The target is a transcriptional regulator from Cupriavidus, and the sequence shown may be one domain of it. Its surface poses a mixed chemical problem: arginines and acidic residues lie close together, and nonpolar side chains sit beside them. A binder has to satisfy charge in one place and cover greasy surface in another, with little room between the two. The binder here is a 66-residue miniprotein with two main helices. The structures and the outcomes alike are computed by a structure prediction model, not measured, and real binding may differ.

Target sequence: MNTPLNQSALASAVDALGGLSKAATALNVTTNRLANWLKRGVPAERCPDIEAATGVPCEVLRPDVNWQVLRRIPTHVHSNGELQQSVVSGDER

Starting design: SISKAIEKAALKFRKLMQLGRELQELAKKKVSDDDAMDRAEEIIEKQLAKFNDKLNKLLEEEEKKQ

Predicted starting complex, target first:
């Protein structure tokens, strides 16, 4: 049964890392948390870390996330503090 | 206008992802409380799902205009 593709890809990556325990250590999470990811999917914020460690693309890990759109937005716009209009510096116009 | 809304939603999604990564780094240094990490992860995922739904709806609307 082809359940979510990301579960199959993550399972293969876990196996490539030497099993659940070694994969959890390599990803710096507990085995319980990694097992949970295998059951319900990788948290989107961990996909880049898992791709870096295993080579499994974010698009395979979380196909429900539109990675293409996320990559289109400029990086430096994000870093210029547009979101921190609280007390950070009063950059808000 | 639709492109700007998509960009804004995508930026919020990316910022939540970065927040999640920063929380993971802090947890590695200060706390080994697995339950606290699991709750933080769940909260972030719920917010990411909201922005992902918004992105998908906006992309659908853009496709219909073409």
């Amino acid at each position: 049964m082809n359940t979510p593709l990301n579960q199959s890809a993550l399972a293969s990556a876990v196996d490539a890392l030497g099993g659940l325990s070694k994969a959890a250590t390599a990803l710096n999470v507990t085995t319980n948390r990694l097992a949970n990811w295998l059951k319900r999917g990788v948290p989107a914020e961990r996909c880049p870390d898992i791709e870096a460690a295993t080579g499994v693309p974010c698009e395979v890990l979380r196909p429900d996330v539109n990675w293409q759109v996320l990559r289109r937005i400029p990086t430096h716009v994000h870093s210029n503090g547009e979101l921190q209009q609280s007390v950070v510096s009063g950059d808000e116009r | 206008s639709i492109s700007k809304a998509i960009e804004k939603a995508a930026l919020k999604f990316r910022k939540l992802m970065q927040l999640g990564r920063e929380l993971q780094e802090l947890a590695k240094k200060k706390v080994s409380d697995d339950d606290a990490m699991d709750r933080a992860e769940e909260i972030i995922e719920k917010q990411l799902a909201k922005f992902n739904d918004k992105l998908n709806k906006l992309l659908e609307e853009e496709e219909k205009k073409q």

On the target, R33, R46, R62 and R72 offer positive charge, while E45, D49 and D64 offer negative charge. V65, V69, L70 and I73 form a nonpolar stretch, and W37 and P43 add flat, largely nonpolar surface near R33. The starting design has no well-defined modelled position on this surface, so its own contacts cannot be read reliably.

## R14L + K28Q + M37A

This variant changes two residues of the binder's helix 1, R14 and K28, and one of helix 2, M37. It is predicted to bind better than the starting design, and all three substitutions enter the working design. There are no dependable earlier contacts to compare. In the new model, binder L14 lies against target L70 and I73, Q28 hydrogen-bonds to R33 and to the backbone of N28, and A37 rests on R33. One plausible reason is that leucine suits a nonpolar patch better than arginine does, but the three changes come together and their shares cannot be separated.

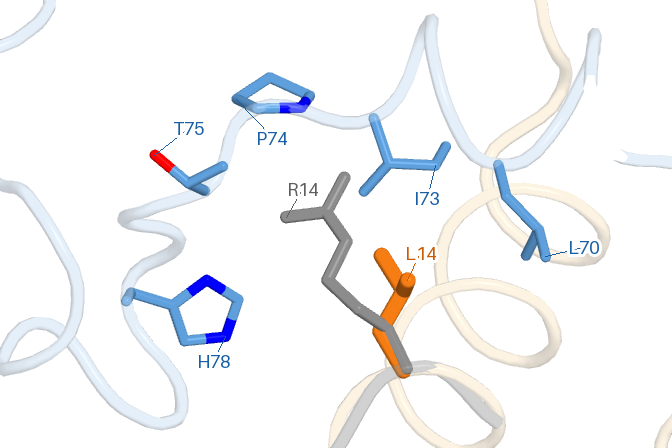
Close-up of R14L, with the old side chain in gray, the new one in orange and target residues including L70, I73 and P74 in blue. Dashes in these pictures mark polar contacts in a single prediction; the text goes by what most predictions agree on, which may be fewer bonds.

## F13A

F13 is next to L14 on helix 1. Replacing it with alanine is predicted to be harmful, so the working design keeps phenylalanine. The aromatic ring sits against target V65 and L70, and A13 has no dependable contact there. The likely reason is size: alanine is too small to cover the nonpolar surface that phenylalanine covers.

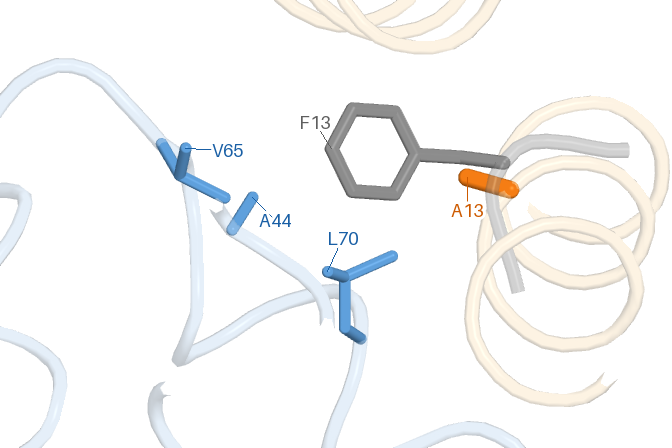
Close-up of F13A beside target residues A44, V65 and L70.

## I44L

I44 lies in helix 2 and only grazes target E45. With leucine here the variant underperforms in silico, and the substitution is not kept. L44 touches target E45 just as lightly. The differences appear elsewhere: binder D34 no longer rests on R33, and binder E45 loses both its contact with P43 and its hydrogen bond to the backbone of A44. The two side chains are equally nonpolar and similar in size, so a small change in how the helix settles may be responsible, though the contacts do not prove it.

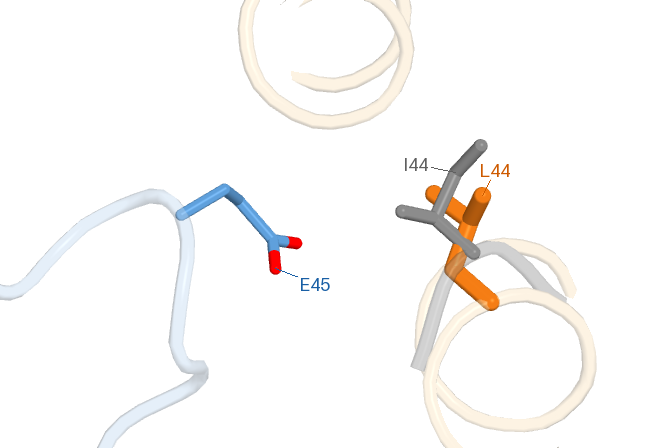
Close-up of I44L beside target residue E45.

## A10G

A10 sits one helical turn before L14 on helix 1. The glycine variant is more likely to bind, by the model, and G10 joins the working design. A10 rests on target I73, whereas G10 makes only slight contact with L70 and I73. Nearby, binder E7 moves its contact from I73 to P74. Removing a methyl group may ease crowding in this spot, but the contacts alone do not explain the gain.

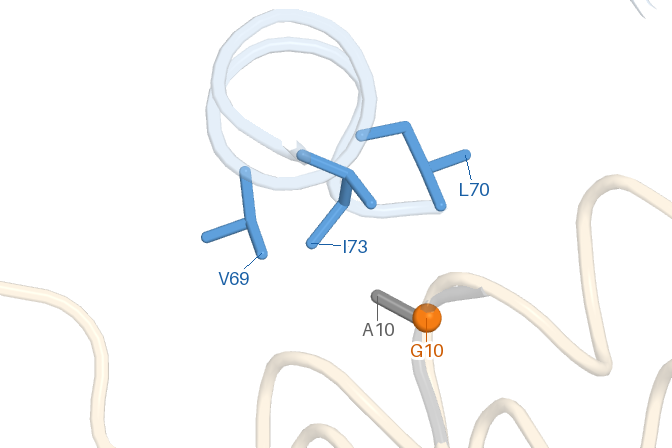
Close-up of A10G beside target residues V69, L70 and I73.

## Q18R

Q18 is further along helix 1, one turn after L14. Putting arginine here lowers predicted affinity, and glutamine stays. In this comparison Q18 has no lasting contact with the target, while R18 reaches L83 and lies against it. An added contact therefore does not bring a predicted gain. A plausible reason is that a charged side chain gets little in return from a nonpolar leucine.

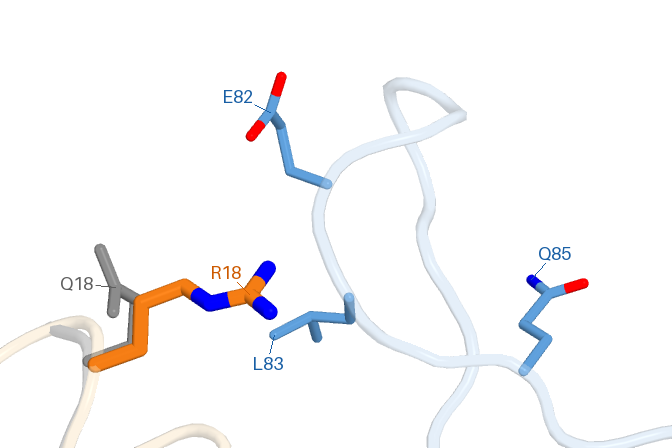
Close-up of Q18R beside target residues E82, L83 and Q85.

## F13Y

Here F13 is exchanged for tyrosine, which keeps the ring and adds a hydroxyl group. The variant is predicted to bind worse, and phenylalanine remains. Y13 still covers target V65 and L70, as F13 does. Around it, binder D34 gains a hydrogen bond to N32 and a salt bridge with R33 in place of its looser contact with R33. Binder E45 loses its contacts with P43 and the backbone of A44 and comes near the like charge of D64. The added polar group may be poorly suited to a nonpolar patch.

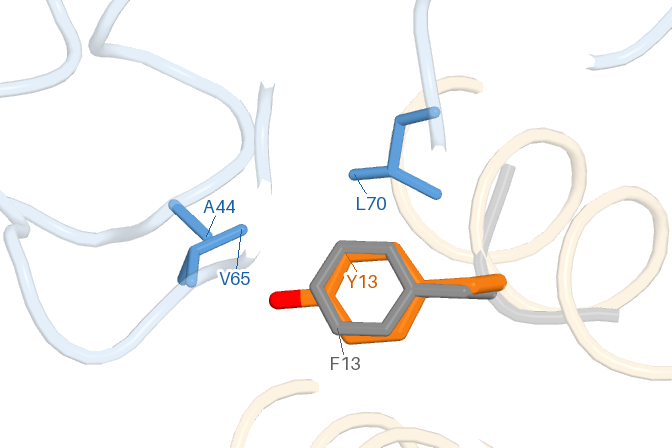
Close-up of F13Y beside target residues A44, V65 and L70.

## L55N

L55 lies in the later part of helix 2 and touches target L70 only lightly. Asparagine in its place is predicted to be harmless, with affinity about the same, and the working design keeps leucine. N55 sits against N66 and V69. Other contacts appear too: binder N52 hydrogen-bonds to the backbone of N66, I6 rests on R72, and L11 meets V77. Why these additions bring no predicted benefit is not clear from the contacts.

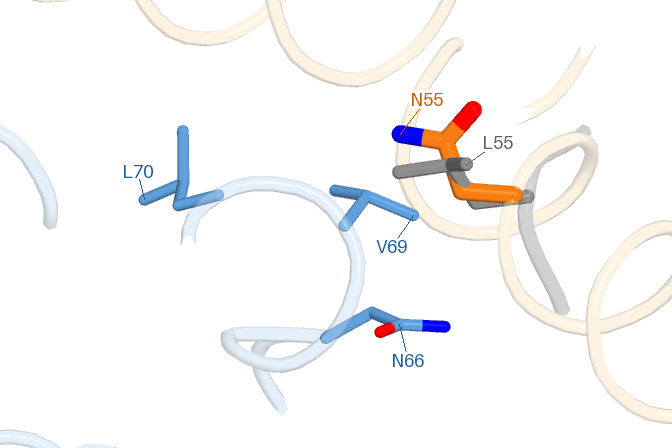
Close-up of L55N beside target residues N66, V69 and L70.

## Q24V

Q24 is on helix 1, between Q18 and Q28. The valine variant outperforms the working design in silico, and V24 is carried forward. Q24 hydrogen-bonds to target R33 and E45 and also rests on R33. V24 gives up both hydrogen bonds and keeps the contact with R33. One possible reason is that valine has no polar group that must give up water when it is buried, which could outweigh the lost hydrogen bonds.

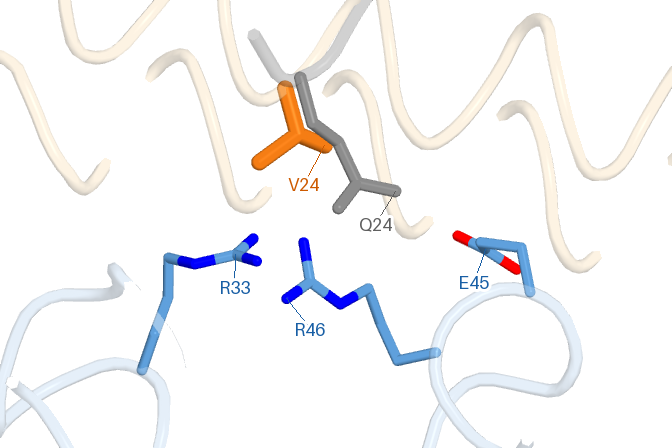
Close-up of Q24V beside target residues R33, E45 and R46.

## E41V

E41 sits on helix 2, facing a crowded part of the target. Substituting valine decreases predicted affinity, and glutamate is retained. E41 forms a salt bridge with R33, hydrogen-bonds to W37 and lies against W37 and P43, despite the like charge of target E45 nearby. V41 keeps only P43. Binder V24 and Q28 also lose their contacts with R33. The simplest inference is that an uncharged side chain cannot answer the positive charge of R33.

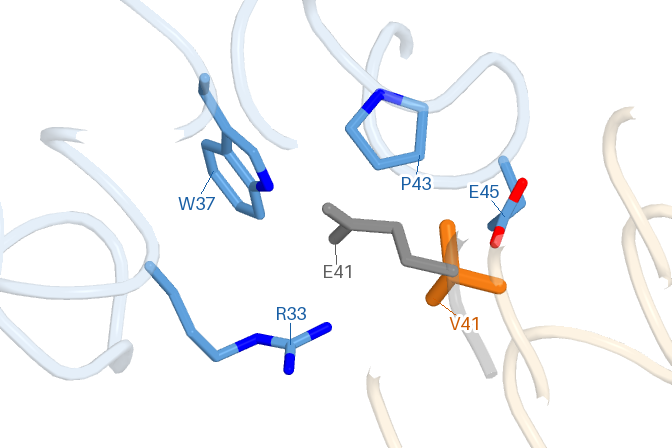
Close-up of E41V beside target residues R33, W37, P43 and E45.

## E41T

Threonine at the same position is small like valine but carries a hydroxyl group. By the model this variant is much less likely to bind, and E41 stays. T41 hydrogen-bonds to target R33 and touches P43, but the salt bridge with R33 and all contact with W37 are gone. Binder V24 also loses its contact with R33. A neutral hydrogen bond, it seems, does not make up for the missing charge.

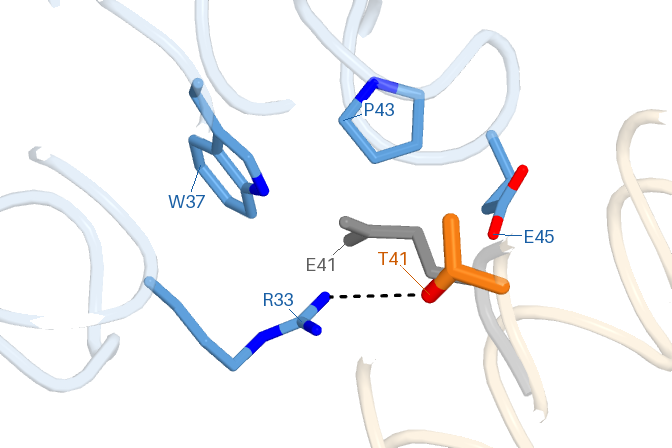
Close-up of E41T beside target residues R33, W37, P43 and E45.

## A37E + E41D + E45D

All three of these substitutions are in helix 2: one adds an acid, and two shorten acids already present. Together they are predicted to bind far worse, and none is kept. A37 only grazes target R33, while E37 forms a salt bridge with it. D41 keeps the salt bridge with R33 and adds one with R46, but loses W37. D45 keeps its salt bridge with R62 and its hydrogen bond to the backbone of A44, but loses P43. Binder I44 and N52 gain contacts, with target E45 and with V65 and N66 respectively, while V24 and Q28 lose theirs with R33. The shorter acids may reach less of the surface, though the variant does not show which change matters most.

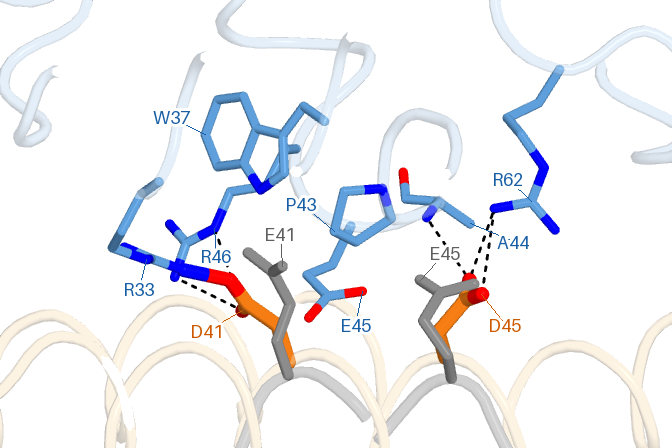
Close-up of E41D and E45D beside target residues that include R33, W37, P43, A44 and R62.

## E7W + A37W + L48V

This variant places a tryptophan on each helix, at positions 7 and 37, and trims L48 of helix 2 to valine. It underperforms in silico by a wide margin, and the working design is unchanged. Binder W7 meets target I73 and P74, as E7 does. Binder W37 touches R33 no more firmly than A37, and V48 grazes A44 and E45 just as L48 does. New contacts form near the end of helix 2, from binder N52, N56 and L59, but V24 and Q28 lose theirs with R33. Bulky rings that gain no new partners may simply fit badly; which substitution does the harm is unresolved.

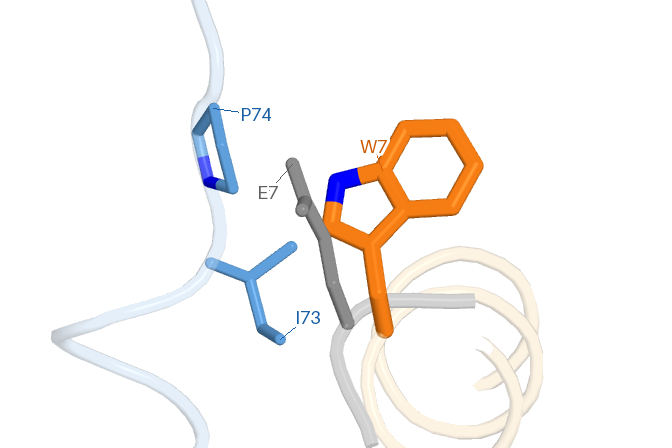
Close-up of E7W beside target residues I73 and P74.

## N56T

N56 is in the later part of helix 2, one turn after N52, and makes slight contact with target D64. With threonine, predicted affinity increases, and T56 becomes part of the working design. T56 hydrogen-bonds to N66. Binder N52 now bonds to N66 through its own backbone, and its side chain bonds to the backbone of N66. Binder K29, far from the change, gains a hydrogen bond to N28. Threonine's small polar side chain appears to suit the polar N66.

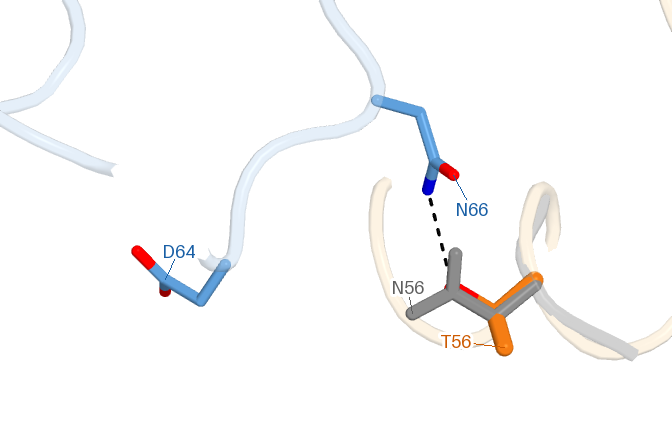
Close-up of N56T beside target residues D64 and N66.

## K46R

K46, in helix 2, has no steady contact with the target. Arginine here leaves predicted affinity about the same, and lysine is kept. R46 of the binder finds no partner either, and the only listed difference is that binder I2 loses its contact with I73. A swap that preserves charge, away from the target, would be expected to matter little.

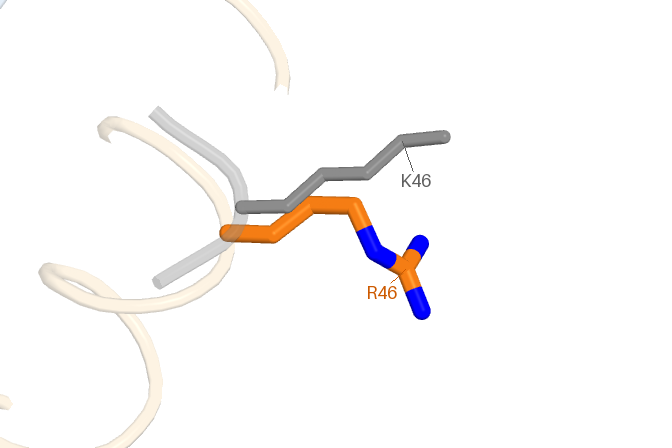
Close-up of K46R, with no target residue close enough to be drawn.

## K12E + F13Y + Q18R

Three helix 1 residues change at once. The combination is predicted to be harmful, and none of it is carried forward. Neither K12 nor E12 has a steady target contact. Y13 covers V65 and L70 as F13 does, while R18 loses the contact that Q18 now makes with L83. Binder D34 trades its salt bridge with R33 for looser contacts with T30 and R33, and A37 rests on R33. F13Y and Q18R are each predicted to be harmful alone in earlier variants, which fits this result, but the effect of K12E is not isolated.

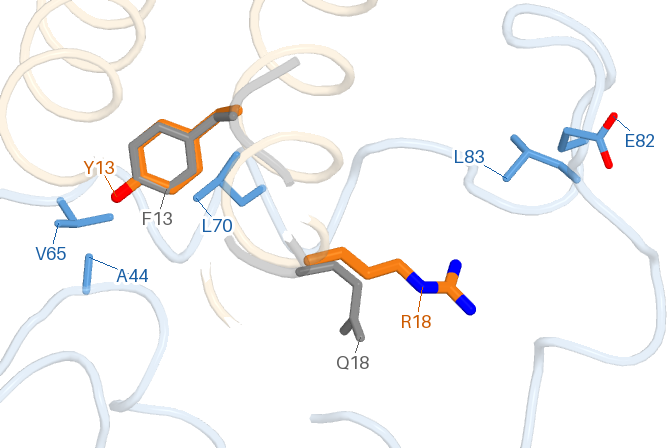
Close-up of F13Y and Q18R beside target residues A44, V65, L70, E82 and L83.

## Q18A

Here Q18 is cut back to alanine on its own. The variant is predicted to bind worse, so glutamine stays. Q18 lies against target L83, and A18 has no steady contact. Alanine is probably too short to reach the leucine.

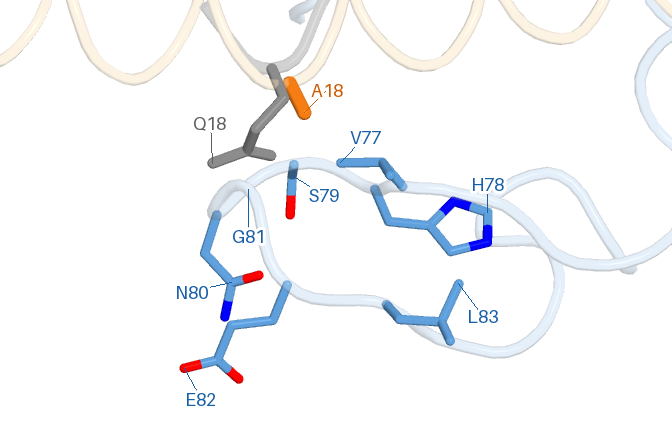
Close-up of Q18A beside target residues that include V77, H78, E82 and L83.

## The overall best

The best design overall is the working design that gained N56T. It carries R14L, K28Q, M37A, A10G, Q24V and N56T, and it is predicted to bind far better than the starting design, with a well-defined modelled interface.

Final design: SISKAIEKAGLKFLKLMQLGRELVELAQKKVSDDDAADRAEEIIEKQLAKFNDKLTKLLEEEEKKQ

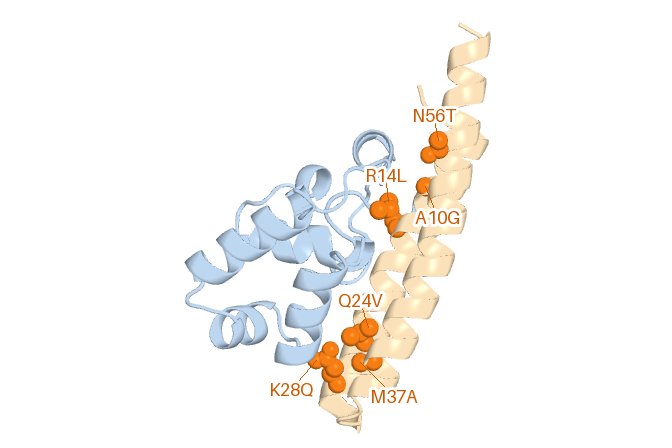
The whole final complex, with the target in pale blue, the binder in pale orange and the side chains that differ from the start as orange spheres.

## What this target wants from a binder

The predictions favor a binder that covers the target's nonpolar stretch with helix 1 and meets its charges mostly with helix 2. At position 13 they favor phenylalanine against V65 and L70; alanine and tyrosine both do worse. Leucine at 14 adds contact with L70, I73 and V87, though its own share of the gain is untested. Glycine is favored at 10, for reasons the contacts leave open.

Around target R33, the predictions favor glutamate at 41, which pairs with the arginine and also reaches W37 and P43. Valine and threonine do worse, and aspartate appears only in a failed combination. Valine at 24 is preferred over glutamine, so more hydrogen bonds are not always better. Glutamine at 28 also bonds to R33, but it arrived with other changes.

Near N66, threonine at 56 is favored as a small polar partner. At 18, glutamine is preferred to both arginine and alanine, which suggests a neutral side chain long enough to reach L83. Positions 46 and 55 tolerate the one change tried at each.

What to avoid, by these predictions, is removing the acid at 41, shrinking the ring at 13 or adding a hydroxyl to it, and judging a substitution by its contact count alone. Tryptophan at 7 or 37 and shorter acids at 41 and 45 also look unpromising, but they were tried only in combination, so that advice is less certain.